The target is RecO, a bacterial DNA repair protein. The site is a largely helical surface where a hydrophobic patch lies beside charged side chains, and the binder is a nanobody.

Target sequence: MERYDDDALVLSSVDYGESDRLVTLLTREHGKLTAFAAGARKSKRRFAGALEPFMRLRVHIVETRGSTVRLDGTDIVAGFYAAREDLSLIARALYAVELCRELTRDHEPQPELFALLESYLTRLDAKEAGPTSLLAFELSALAHAGLMPRFDSCSLCGGAPGERPRFDQAHGGAVCEPCGVRARESVAVPVALLSGLRALQEGARTPLPPELRARARGLLNVFIAHHLGRRLKSVDFMAQVGLD

Starting nanobody: QVQLQESGGGLVQAGGSLRLSCAASERTISDYNMGWFRQGPGKEREFAAAITSSGRRTYYADSVKGRFTISRDNDKNTVYLQMNSLKPDDTAVYYCAAVDARYSSILRLLLGQNYWGQGTQVTVSS

This is the structural model for those sequences.
Amino acid sequence: MERYDDDALVLSSVDYGESDRLVTLLTREHGKLTAFAAGARKSKRRFAGALEPFMRLRVHIVETRGSTVRLDGTDIVAGFYAAREDLSLIARALYAVELCRELTRDHEPQPELFALLESYLTRLDAKEAGPTSLLAFELSALAHAGLMPRFDSCSLCGGAPGERPRFDQAHGGAVCEPCGVRARESVAVPVALLSGLRALQEGARTPLPPELRARARGLLNVFIAHHLGRRLKSVDFMAQVGLD
Amino acid sequence: QVQLQESGGGLVQAGGSLRLSCAASERTISDYNMGWFRQGPGKEREFAAAITSSGRRTYYADSVKGRFTISRDNDKNTVYLQMNSLKPDDTAVYYCAAVDARYSSILRLLLGQNYWGQGTQVTVSS
Repeated sequence: MERYDDDALVLSSVDYGESDRLVTLLTREHGKLTAFAAGARKSKRRFAGALEPFMRLRVHIVETRGSTVRLDGTDIVAGFYAAREDLSLIARALYAVELCRELTRDHEPQPELFALLESYLTRLDAKEAGPTSLLAFELSALAHAGLMPRFDSCSLCGGAPGERPRFDQAHGGAVCEPCGVRARESVAVPVALLSGLRALQEGARTPLPPELRARARGLLNVFIAHHLGRRLKSVDFMAQVGLD
Repeated sequence: QVQLQESGGGLVQAGGSLRLSCAASERTISDYNMGWFRQGPGKEREFAAAITSSGRRTYYADSVKGRFTISRDNDKNTVYLQMNSLKPDDTAVYYCAAVDARYSSILRLLLGQNYWGQGTQVTVSS
């Protein structure tokens, strides 16, 4: 039996039986864990609402080799309560935690991804996350997962993308027009979109114009779905609530 | 277990209005976050509107904002969806949804992790 404490963000929780929950946590030092939370569904005092998506916690873990991880207790570090009052912020937060859940392997520590997610949720809660901040977050999360889209050169030949570039999610990003003719799934994209996305990858905070943001949203949705093999559930919810 | 029964659906011409009702039984809705979801032909069930147990906050999907209004009447143990300026795209089965606010947040309702009613058909002709 091993007991330890860690910093955590709640990625999801599901009901388990009549009184319990299974909680998926991104922890700073122990990676992604799924933990059993006894009594979470039937007692206001046990966990006190801490097991909701995107809660920031200090968690108390009990673990036996080869056994289910048990959540022994929690302390709320940040609830991000202002974000929970706004449907658009809720949708972005739910997407951010789903993306991190799908980009991570169990028990594999990624403290930089933890810090990235915590920082993004903090900015959402402070109402300081501008209209392109989700795209910047996604590009950073993809980079941590080794899925960095290419925007500054052709993914097939290595040359300049040119004046009529295309995007091909299967080949990892931008392609020049000659290479794109041979890549049947590629789509034409504006030069300004590629340069704007490259700038976001490099840490720029300059907002994209609304039409470019909408096009970027579409490209990243397709890129992520291709590499994960499925569409994230929260993408549909963001579309329903009118993200911008 | 809370039990939910929707009513008020039907056929209406585009631009028209309908009011849906969701009568609850076995439990009083005063402890519940309530909402409406809809499922169009060949589509997944999607969020439409929600109201907190206190009634102080309402949430709307972008496609219905400004046209639909959710309300609650705890004395009648009933939740309403007033639907104005109806469009053919609003054609769907509408489901009432409930989650116990004493143990779960509004987020569980927004995620569709709730008790469901039987549904009521709304058809909007062009």

All structures and binding effects here come from computational prediction, not from experiments. Numbering runs sequentially along each chain, without an antibody scheme.

At the start, the nanobody's CDR3 loop covers target P53, F54, I90 and L94 and reaches target R21, K44 and E52. CDR2 meets target E85 and L87, while the framework touches target F237 and Q240. Each round edits the current lead, initially this design, and is compared with it.

What happens on changing S to G at position 104, in CDR3?

Prediction: Binding is essentially unchanged, and the edit is not kept. S104 hydrogen-bonds to target R21, whereas glycine only grazes target E52. That hydrogen bond appears to contribute little.

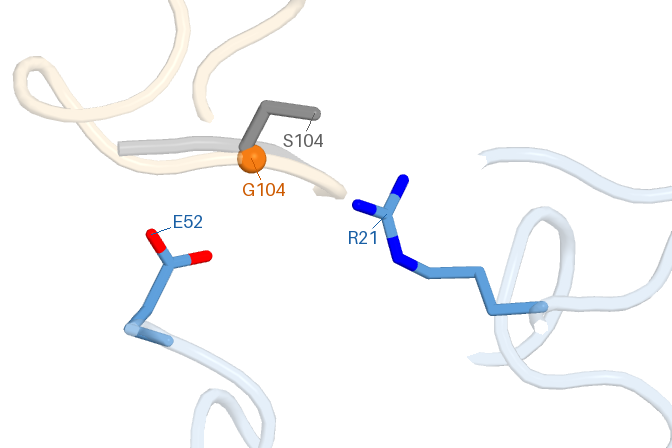
S to G at position 104 near target R21 and E52, with the old side chain gray, the new one orange and target residues blue. These views use one predicted model apiece and draw its polar contacts as dashes; a bond that most other predictions lack is treated as absent in the text.

How does the design respond to L to H at position 107, in CDR3?

Prediction: The effect is strongly negative, so leucine stays. L107 rests against target P53, F54 and I90. The histidine variant cannot be placed reliably on the target, but a polar ring probably suits this hydrophobic patch poorly.

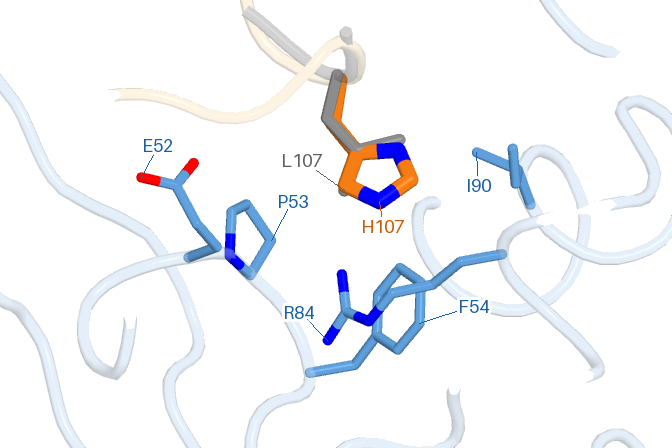
L to H at position 107, with target P53, F54 and I90.

What does R to M at position 57, in CDR2, do?

Prediction: The variant binds about as well as the current lead, which stands. R57 lies against target E85 and forms a salt bridge with it. Methionine preserves only the packing, suggesting that the charge is dispensable.

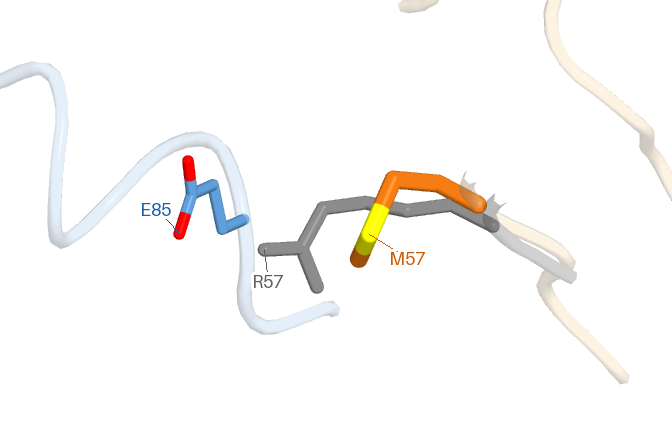
R to M at position 57, beside target E85.

What follows from S to D at position 104?

Prediction: The variant is expected to be a stronger binder and becomes the current lead. Serine's hydrogen bond to target R21 gives way to a salt bridge, which plausibly outweighs having the similarly charged target E52 nearby.

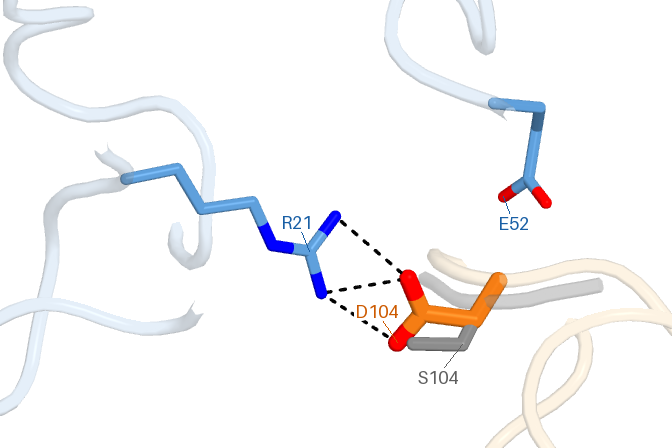
S to D at position 104, with target R21 and E52.

How does R to D at position 108, in CDR3, affect binding?

Prediction: A much weaker binder is expected, and the edit is dropped. R108 hydrogen-bonds to target S13 and lies against target R21 despite their shared charge. Aspartate hardly reaches R21, so it may simply be too short. Binder D104 also ends up near the acidic target D15.

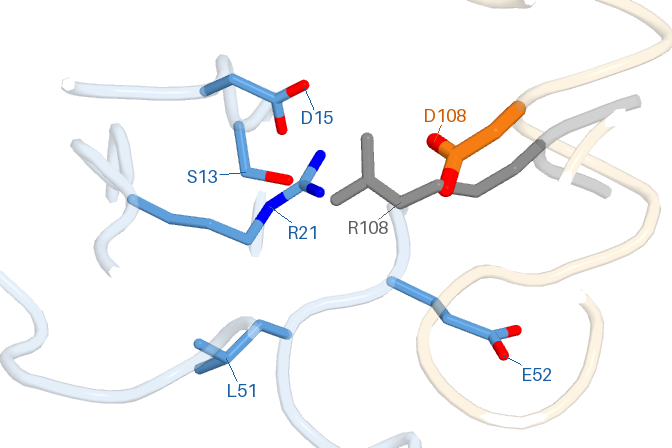
R to D at position 108, with target S13, D15 and R21.

What is the effect of S to N at position 105, in CDR3?

Prediction: It is negative, and serine remains. S105 hydrogen-bonds to target E52, while asparagine touches E52 without that bond. The larger amide presumably cannot match the geometry of the small hydroxyl.

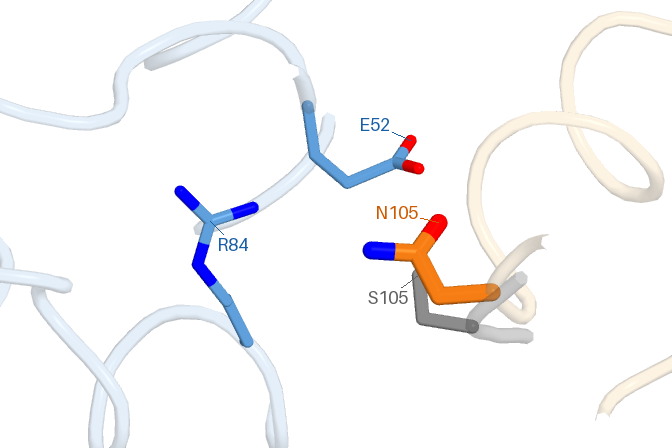
S to N at position 105, with target E52 and R84.

How does L to M at position 107 compare?

Prediction: There is no appreciable change, and the current lead stands. Leucine here contacts target F54 and I90. Methionine retains these and reaches target L94, while binder L111 picks up target P53. A flexible hydrophobic chain seems acceptable, though the added contact brings no clear benefit.

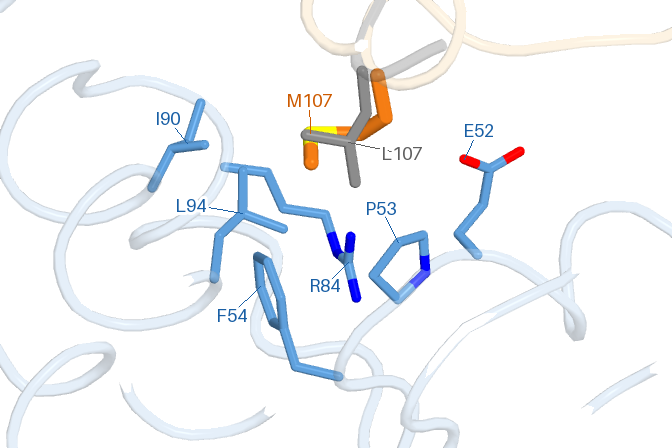
L to M at position 107, among target F54, I90 and L94.

What comes of R to N at position 108?

Prediction: The effect is sharply negative, so arginine stays. Asparagine loses the hydrogen bond to target S13 and only brushes target R21. Framework contacts with target F237 and G242 also disappear. Since neutral asparagine fares like aspartate, short reach is a likelier explanation than charge alone.

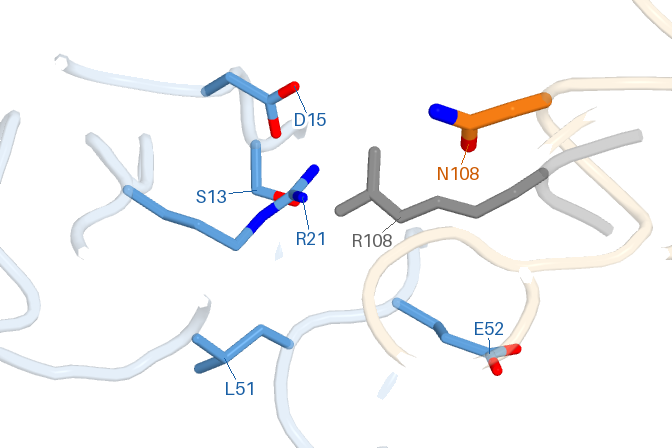
R to N at position 108, with target S13 and R21.

What does S to L at position 105 bring?

Prediction: The variant is expected to be a far weaker binder and is set aside. Leucine cannot make serine's hydrogen bond to target E52, and no dependable bound arrangement emerges. Together with the asparagine result, this suggests a need for a small hydrogen-bond donor.

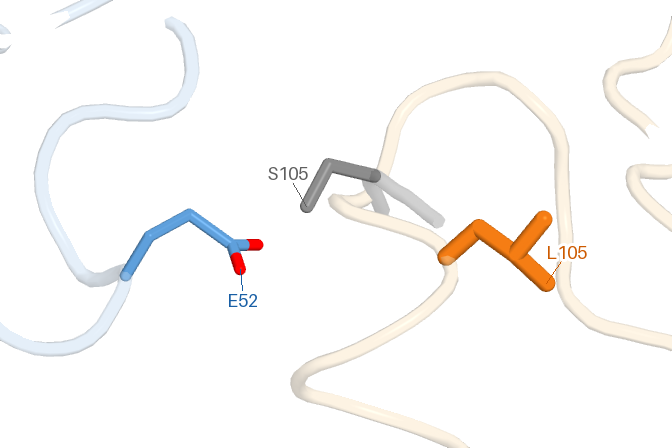
S to L at position 105 beside target E52, with the variant overlaid on the earlier design's pose.

How does the design fare with Y to I at position 103, in CDR3?

Prediction: The effect is positive, and this variant, which retains D104, becomes the current lead. Tyrosine leans on target K44, whereas isoleucine also meets target R41 and K42. Its compact branched shape may fit better against the hydrocarbon portions of these basic residues. Elsewhere, binder L111 gains contact with target P53 and binder L110 leaves target I90.

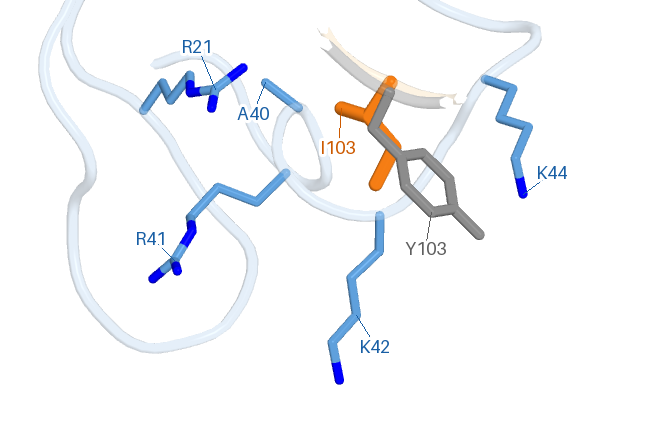
Y to I at position 103, with target R41, K42 and K44.

What results from R to E at position 108?

Prediction: A weaker binder is expected, and the edit is not carried forward. Glutamate forms a salt bridge with target R21, but gives up arginine's hydrogen bond to target S13 and sits against the negative target E52. Neighboring contacts shift too, with binder R102 moving from target K44 to D15. The penalty is milder than for aspartate or asparagine, consistent with length mattering.

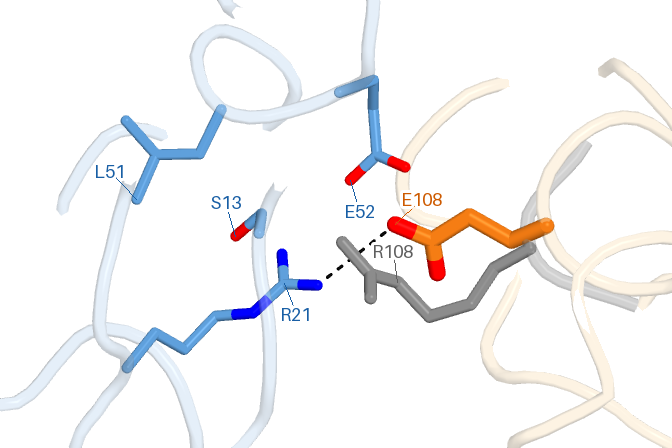
R to E at position 108, with target S13, R21 and E52.

What happens with Y to L at position 59, in CDR2?

Prediction: The effect on binding is negative, so tyrosine is retained. Both residues contact target L87. Binder R57 gains a hydrogen bond to the backbone of target E85, and binder D62 loses touch with target V241. These small shifts do not clearly explain the result.

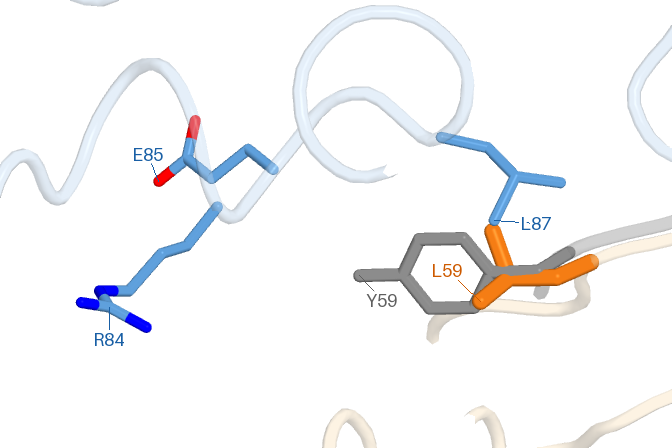
Y to L at position 59, with target E85 and L87.

How is binding affected by L to F at position 111, in CDR3?

Prediction: The variant is expected to be a much weaker binder and is discarded. Leucine sits against target P53 and L94, but phenylalanine keeps only L94, and binder L107 shifts from L94 to I90. The rigid ring may be too bulky for the space these leucines share.

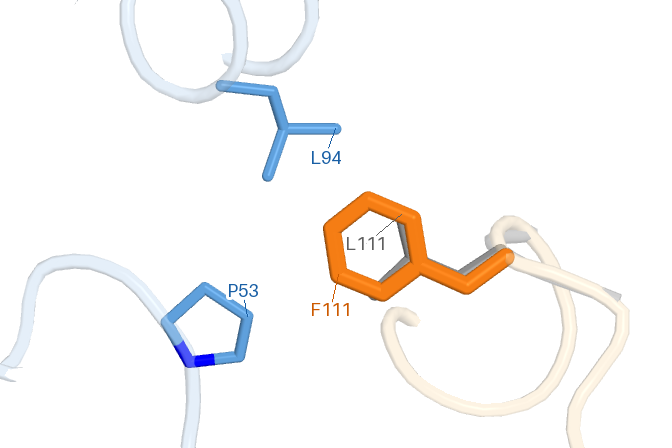
L to F at position 111, with target P53 and L94.

What does I to T at position 103 do?

Prediction: The effect is negative, and isoleucine stays. It nestles against target R41, K42 and K44, while threonine merely skims R41 and K44. Both are branched, so the loss probably reflects threonine's smaller, more polar surface.

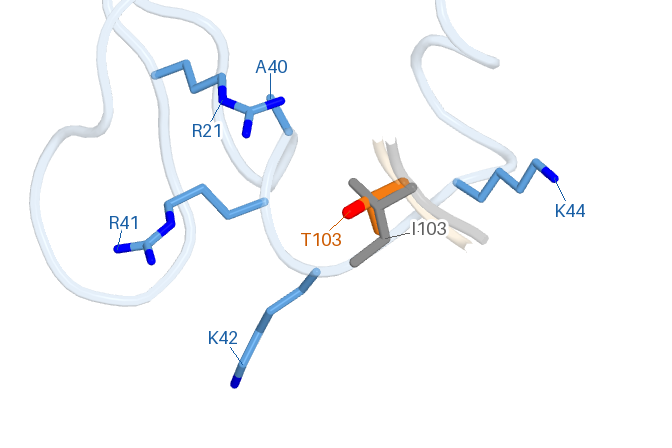
I to T at position 103, with target R41, K42 and K44.

What follows from L to V at position 107?

Prediction: A stronger binder is expected, and the variant becomes the current lead. Leucine here touches target F54 and L94, while valine also contacts target P53, R84 and I90. The shorter side chain may let the loop settle closer. Binder Y59 and R102 gain hydrogen bonds to the backbone of target E85 and A40, respectively, although binder D104 loses its salt bridge with target R21.

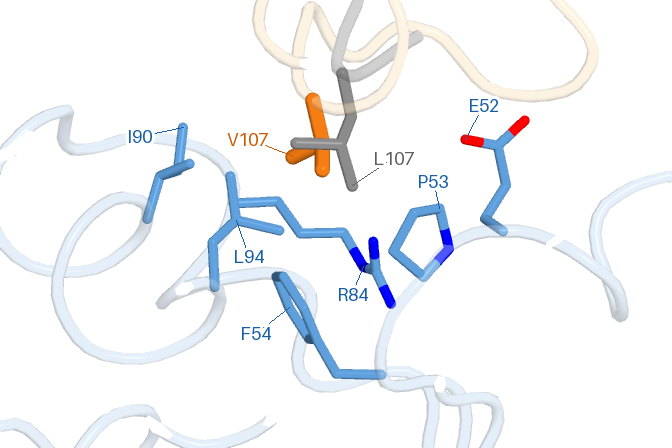
L to V at position 107, among target P53, F54, R84, I90 and L94.

The best design overall combines S to D at position 104, Y to I at position 103 and L to V at position 107. It is predicted to be a much stronger binder than the start, with a confidently modelled interface.

Final nanobody: QVQLQESGGGLVQAGGSLRLSCAASERTISDYNMGWFRQGPGKEREFAAAITSSGRRTYYADSVKGRFTISRDNDKNTVYLQMNSLKPDDTAVYYCAAVDARIDSIVRLLLGQNYWGQGTQVTVSS

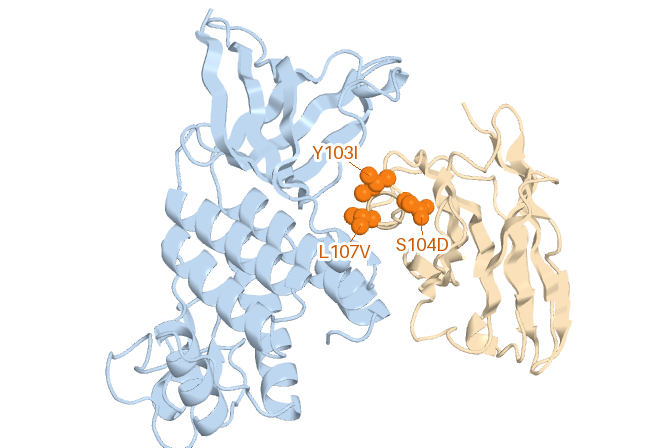
The whole final complex, with the target pale blue, the binder pale orange and side chains that differ from the start as orange spheres.

For this target, the predictions favor compact aliphatic side chains on the patch formed by target P53, F54, I90 and L94. That means valine at binder position 107 and leucine at 111, avoiding histidine at the former and phenylalanine at the latter. Isoleucine is preferred to tyrosine or threonine at binder position 103, where it finally rests against target E52, M55 and R84.

Around this patch, they favor long arginine at binder position 108, which ends in a salt bridge with target E52, and especially disfavor short aspartate or asparagine there. Binder position 105 does best with small, polar serine, and 104 with aspartate, although neither makes a notable contact in the final model, so the reasons remain tentative.

In CDR2, the predictions prefer tyrosine to leucine at position 59, against target E85 and L87, while position 57 tolerates losing its charge. Binder F47, D62 and L110 complete the modelled interface around target F237 and Q240, but no round tests alternatives to them.